Side-chain swaps in a minibinder against a Pseudomonadota zinc-finger protein

The target is a transcription factor zinc-finger domain-containing protein from Pseudomonadota, or possibly one domain of it.

Target sequence: MKCPACKNGNLVSGYLEDLFLARTCDSCGGNWLMLEDYLHWLQRTPPQPLAASIEYEIMDSRQVLLCPVTGNMMLKYRISGSNDHRLDLSSDISGIWMDKGEWELLKSEGLAHQLNSIFTEPWQRRIQSERTAEVLSARYENKFGPEVYQKIKDTREWLLKQDNHLELLAYLIAKDPYSVKR

Starting minibinder, the first parent: SELINRRDVDLFSRIADKFGADPENIAYIRQYLLRPNQTIDDVVNAAGFIAEDHADKGRGASLVNFLREFARNFGGRMSRDQVEDFQRQIELYQ

The predicted pose of the binder on its target:
Amino acid sequence: MKCPACKNGNLVSGYLEDLFLARTCDSCGGNWLMLEDYLHWLQRTPPQPLAASIEYEIMDSRQVLLCPVTGNMMLKYRISGSNDHRLDLSSDISGIWMDKGEWELLKSEGLAHQLNSIFTEPWQRRIQSERTAEVLSARYENKFGPEVYQKIKDTREWLLKQDNHLELLAYLIAKDPYSVKR
Amino acid sequence: SELINRRDVDLFSRIADKFGADPENIAYIRQYLLRPNQTIDDVVNAAGFIAEDHADKGRGASLVNFLREFARNFGGRMSRDQVEDFQRQIELYQ
Repeated sequence: MKCPACKNGNLVSGYLEDLFLARTCDSCGGNWLMLEDYLHWLQRTPPQPLAASIEYEIMDSRQVLLCPVTGNMMLKYRISGSNDHRLDLSSDISGIWMDKGEWELLKSEGLAHQLNSIFTEPWQRRIQSERTAEVLSARYENKFGPEVYQKIKDTREWLLKQDNHLELLAYLIAKDPYSVKR
Repeated sequence: SELINRRDVDLFSRIADKFGADPENIAYIRQYLLRPNQTIDDVVNAAGFIAEDHADKGRGASLVNFLREFARNFGGRMSRDQVEDFQRQIELYQ
């Protein structure tokens, strides 16, 4: 079975860190696994912290990957909002591709026991909302400058928590809040 | 979902190339889409991948132009949810 990412290596059967059945590319070090094998491990193993290496080599395949079993295009799913890494899912067979180091990334973010949740619509919607907020935040920061943006963002958060926030806003933007004329 | 033909795949490939999608990704997507029994949903998923790759590379203008041209050519064959999703992406990056 040829590696879907590097296309040079072979997927060698084994266990990922002695946890669950996987196939590892003997060239690039990426991992192919079936969701069923992961779930089998998850159901039989009490939740416990998994050690993540302090340093690890991590790869990021941004290319379109074809499933090594079906030949179908795999869909990319973001792991979290805190990084740009994605896992590839072969949806027809529930096969998962992880680039080298992405299992370590999952462990370091406390997500090793949530791999199956990553592929769900609620998970991806939450990530999309977080990234949309980042894009808009960057736009405001560019428009206002970082110091002004931080100040107005803090003011907005404080203001919206006040029961009388509309009256406070009216005071802030009034041309002369101390006059009854105008 | 509606089946696609070679003209659909060629059109998709031209639009993706026109707006600077990675040629290797276009080649892999084309290889997949030319297989039997692919549908418009497969093309829309591929367009979603191209758009997200543009976003990841800071190419917001390419994303907007690609999705607008894609929707002009394929929009009548997309679901309302698919159209709305792409429109939200366009609005975000324009």

The structures and binding effects described here may be plausible, but all are computed and none is measured.

The first variant combines E24->T in helix 2 of the binder with A46->F in helix 3, and it is predicted to bind much more weakly. In the parent, E24 hydrogen bonds to target Q63 and rests against it, while A46 only grazes target M73. The variant cannot be placed reliably on the target. Threonine may be too short to reach Q63, or the new ring may crowd M73, but the effects cannot be separated. Neither swap is kept.

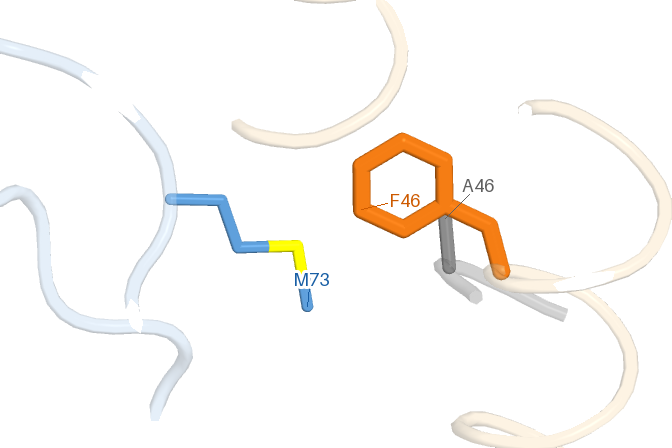
A46->F beside target M73, with the old side chain in gray, the new one in orange and the target in blue. Here and below, any dashes link polar atoms that lie close in one sampled model; some don't hold up in repeat predictions, and the text doesn't count them.

With E52->Q in helix 3 and Q94->M at the binder's C-terminus, predicted binding is reduced. E52 forms salt bridges with target R78 and R86, whereas Q94 hardly meets target R139. Losing the negative charge is one possible cause, but the variant gives no dependable complex and either swap could be responsible. The parent stays.

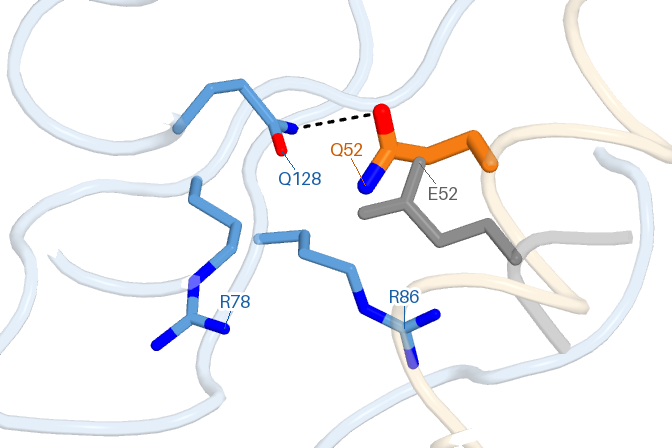
E52->Q with target R78, R86 and Q128.

The single swap D56->G in helix 3 also reduces predicted binding and is dropped. The aspartate pairs with target R62, R78 and R86, and without it the binder's position is uncertain. Glycine offers this positive patch no countercharge and may loosen the helix as well.

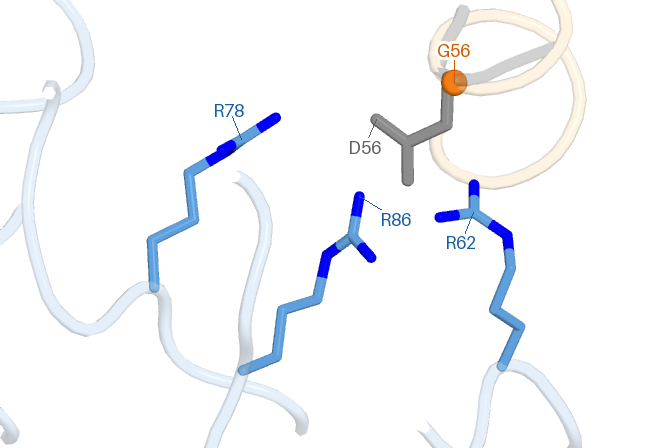
D56->G with target R62, R78 and R86.

E52->A leaves predicted binding about unchanged. Alanine gives up the salt bridges to target R78 and R86 and only brushes the latter, and binder D56 loses its link to R78. The charge at position 52 therefore seems dispensable, so its removal alone is unlikely to explain the earlier result with glutamine. The parent retains E52.

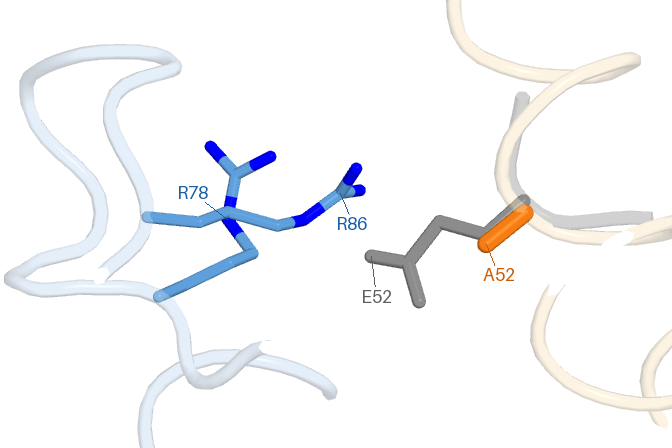
E52->A with target R78 and R86.

A variant carrying Y93->I in helix 5 is predicted to bind far more weakly and is set aside. Y93 lies against target V135 in the parent, and no reliable arrangement emerges with isoleucine. The shorter, beta-branched side chain may fit this surface or its own helix less well.

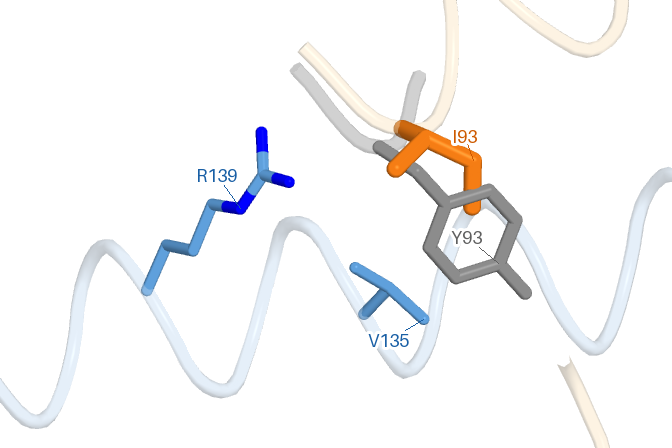
Y93->I with target V135 and R139.

F49->V in helix 3 sharply reduces predicted binding. The parent's ring nestles among target Q63, V64, M73 and K76, while the variant has no well-defined binding mode. Valine is hydrophobic too, but probably too small to span these residues. F49 stays.

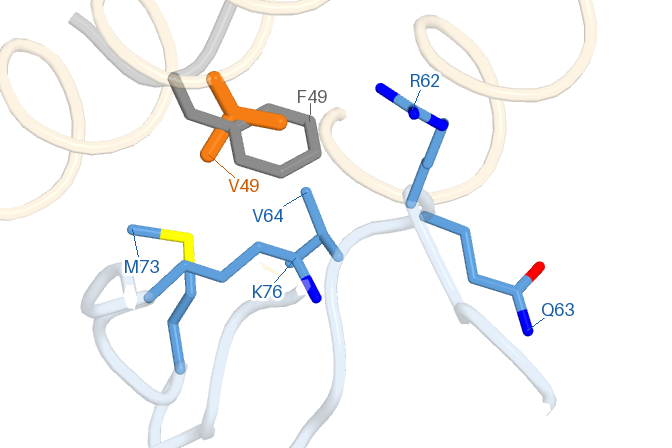
F49->V with target R62, Q63, V64, M73 and K76.

With R35->L, in the loop after helix 2, predicted binding is improved. The arginine hydrogen bonds to target N72 and to the backbone of target T70 and G71, whereas leucine only skims these residues. Elsewhere, binder Q31 comes to rest against target L66. That new packing may help, but the contacts at position 35 do not themselves explain the gain. This variant becomes the parent.

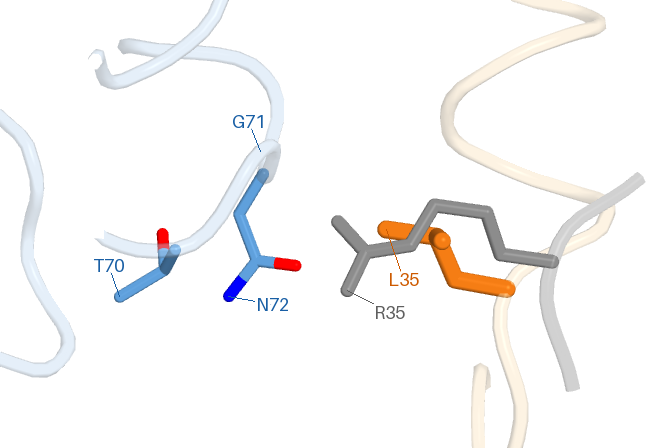
R35->L with target T70, G71 and N72.

Adding Y28->A in helix 2 gives a variant predicted to bind much more tightly. Tyrosine leans on target K7 and V64, and alanine keeps only the contact with V64. A small side chain with a strong helical preference plausibly lets helix 2 settle more comfortably on this target loop. The new parent carries both L35 and A28.

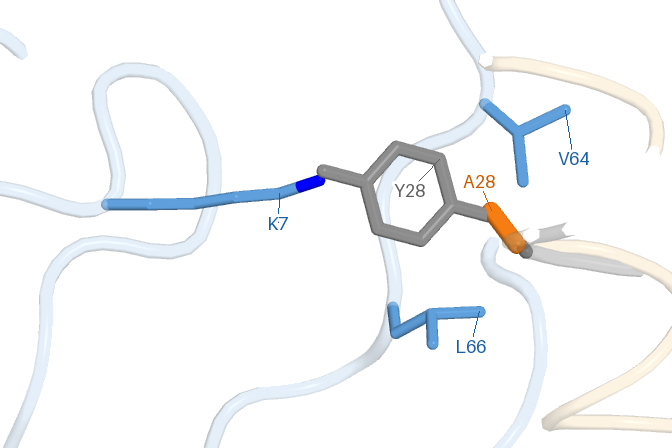
Y28->A with target K7, V64 and L66.

When N45->F and F49->I are made together in helix 3, predicted binding is greatly reduced. In the parent, N45 touches target L75, and F49 covers target Q63, V64 and K76. The variant docks differently, with F45 against target V135 and R139 and I49 against V135. Removing the ring at 49 may undermine the original arrangement, as the valine result suggests, although the ring added at 45 could also contribute. Both swaps are discarded.

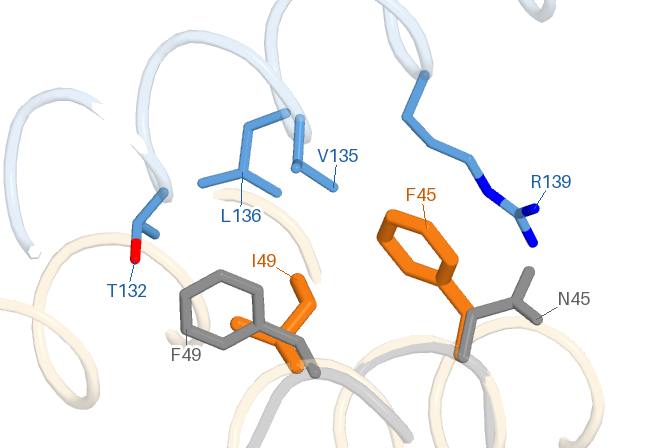
N45->F and F49->I with target T132, V135, L136 and R139, with the old binder laid onto the new pose.

The helix 2 pair A28->F and I29->M is predicted to bind much more weakly, leaving the parent in place. A28 and I29 both contact target V64, and the variant has no trustworthy placement. Renewed bulk at 28 is a reasonable suspect, given the benefit of removing tyrosine, but the methionine is not tested separately.

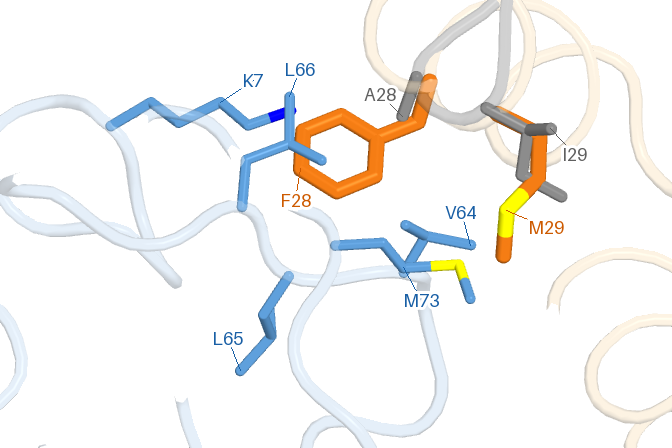
A28->F and I29->M with target K7, V64, L65, L66 and M73, with the variant laid onto the parent's pose.

Pairing A28->F with the loop swap L35->N likewise reduces predicted binding by a wide margin. In the parent, A28 sits on target V64, and L35 lies at the fringe of target T70, G71 and N72. The variant's complex is too uncertain to interpret, and it is not carried forward. Phenylalanine is common to this variant and the previous one, which supports crowding at 28 without proving it.

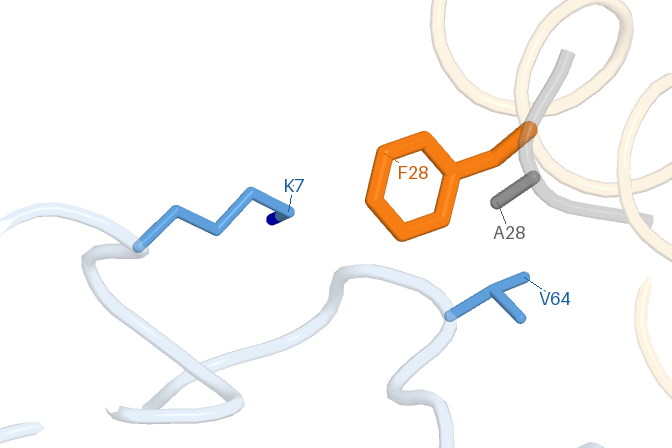
A28->F with target K7 and V64.

The variant with Y32->S in helix 2 and A71->I in helix 4 is predicted to bind more tightly. Serine preserves the tyrosine's contacts with target N72 and M73 and adds a hydrogen bond to the M73 backbone. Binder L35 now rests on target N72, binder Q38 hydrogen bonds to the same residue, and binder F49 regains contact with target M73. In exchange, binder Y93 leaves target V135, and E52 and D56 lose the salt bridges they make with target R131 in the parent.

The smaller residue at 32 may let the binder fit this target loop more closely. Binder position 71 makes no lasting target contact as either alanine or isoleucine, but it could act through the fold, so the gain belongs to the pair. Both swaps enter the parent.

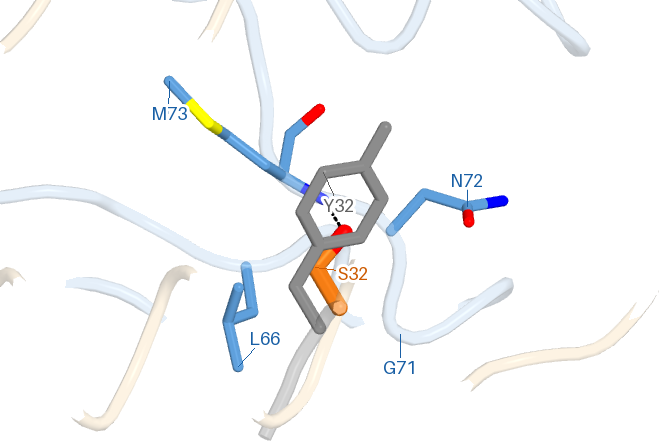
Y32->S with target L66, G71, N72 and M73.

Predicted binding is strongly reduced by N25->M together with I29->L, both in helix 2. N25 fits against target Q63 and V64 and hydrogen bonds to the V64 backbone, while I29 also touches V64. No convincing complex is obtained for the variant. The methionine side chain cannot replace that hydrogen bond, and leucine changes the shape presented to V64, so either may be at fault. The parent is retained.

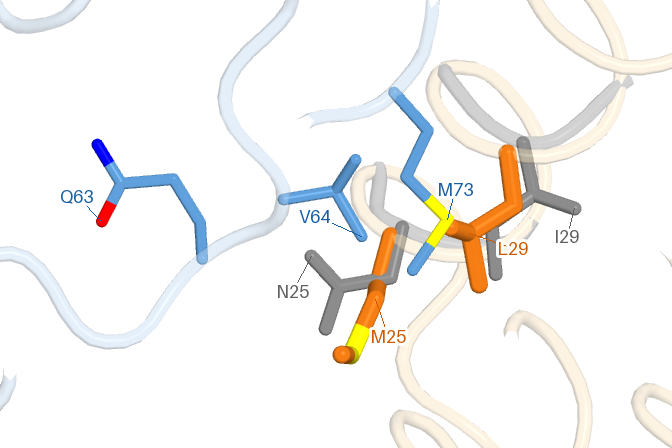
N25->M and I29->L with target Q63, V64 and M73, with the variant superimposed on the parent's pose.

V9->I in helix 1 and Q31->E in helix 2 together make essentially no difference to predicted binding. Position 9 has no persistent target contact in either form, and glutamate lies against target L66 as glutamine does. Their similar shape may matter more here than their charge. Neither swap is adopted.

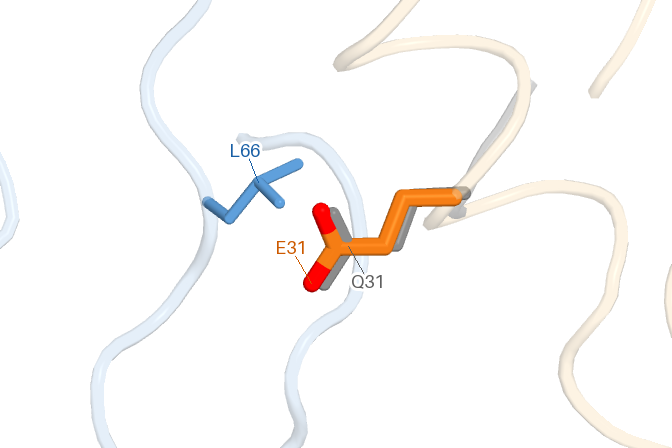
Q31->E with target L66.

The reversal L35->R leaves predicted binding roughly where it is. Both side chains contact target G71 and N72, and arginine adds hydrogen bonds to N72 and the target T70 backbone. These bonds may only repay the cost of desolvating and ordering a long, charged side chain. The earlier advantage of leucine thus appears to depend on the surrounding sequence. The parent keeps L35.

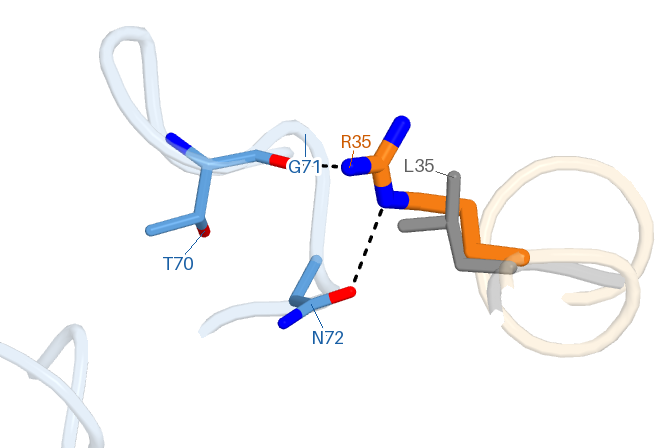
L35->R with target T70, G71 and N72.

The best design overall carries Y28->A, Y32->S, R35->L and A71->I. It is predicted to bind much more tightly than the starting minibinder, and its interface is modelled with confidence.

Final sequence: SELINRRDVDLFSRIADKFGADPENIAAIRQSLLLPNQTIDDVVNAAGFIAEDHADKGRGASLVNFLREFIRNFGGRMSRDQVEDFQRQIELYQ

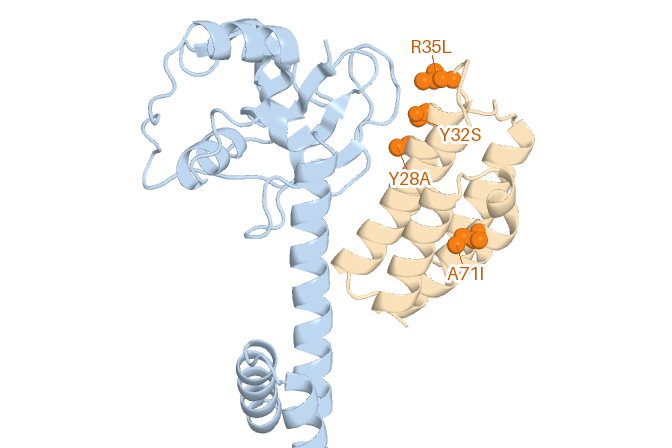
The final complex, with the target in pale blue, the binder in pale orange and the side chains that differ from the start as orange spheres.

The predictions favor a binder whose helix 2 fits closely against the target loops around V64 and M73. That means alanine at 28 and, as tested alongside I71, serine at 32 within reach of the target backbone. N25 and I29, altered only in paired swaps, are best retained for their backbone hydrogen bond and hydrophobic packing, respectively. Helix 3 is best served by an aromatic ring at 49, spanning target Q63, V64, M73 and K76, and an acidic side chain at 56, facing target R62, R78 and R86. In helix 5, the hydrophobic L92, which is never varied, covers target T132, V135 and L136, and tyrosine is preferred to isoleucine at 93, although its target contact does not persist.

Other binder positions appear more tolerant: 31 accepts glutamine or glutamate, 35 accepts leucine or arginine in the final design, and 52 accepts alanine in the starting one. The predictions argue against bulky aromatics at 28, smaller branched side chains at 49 and glycine at 56.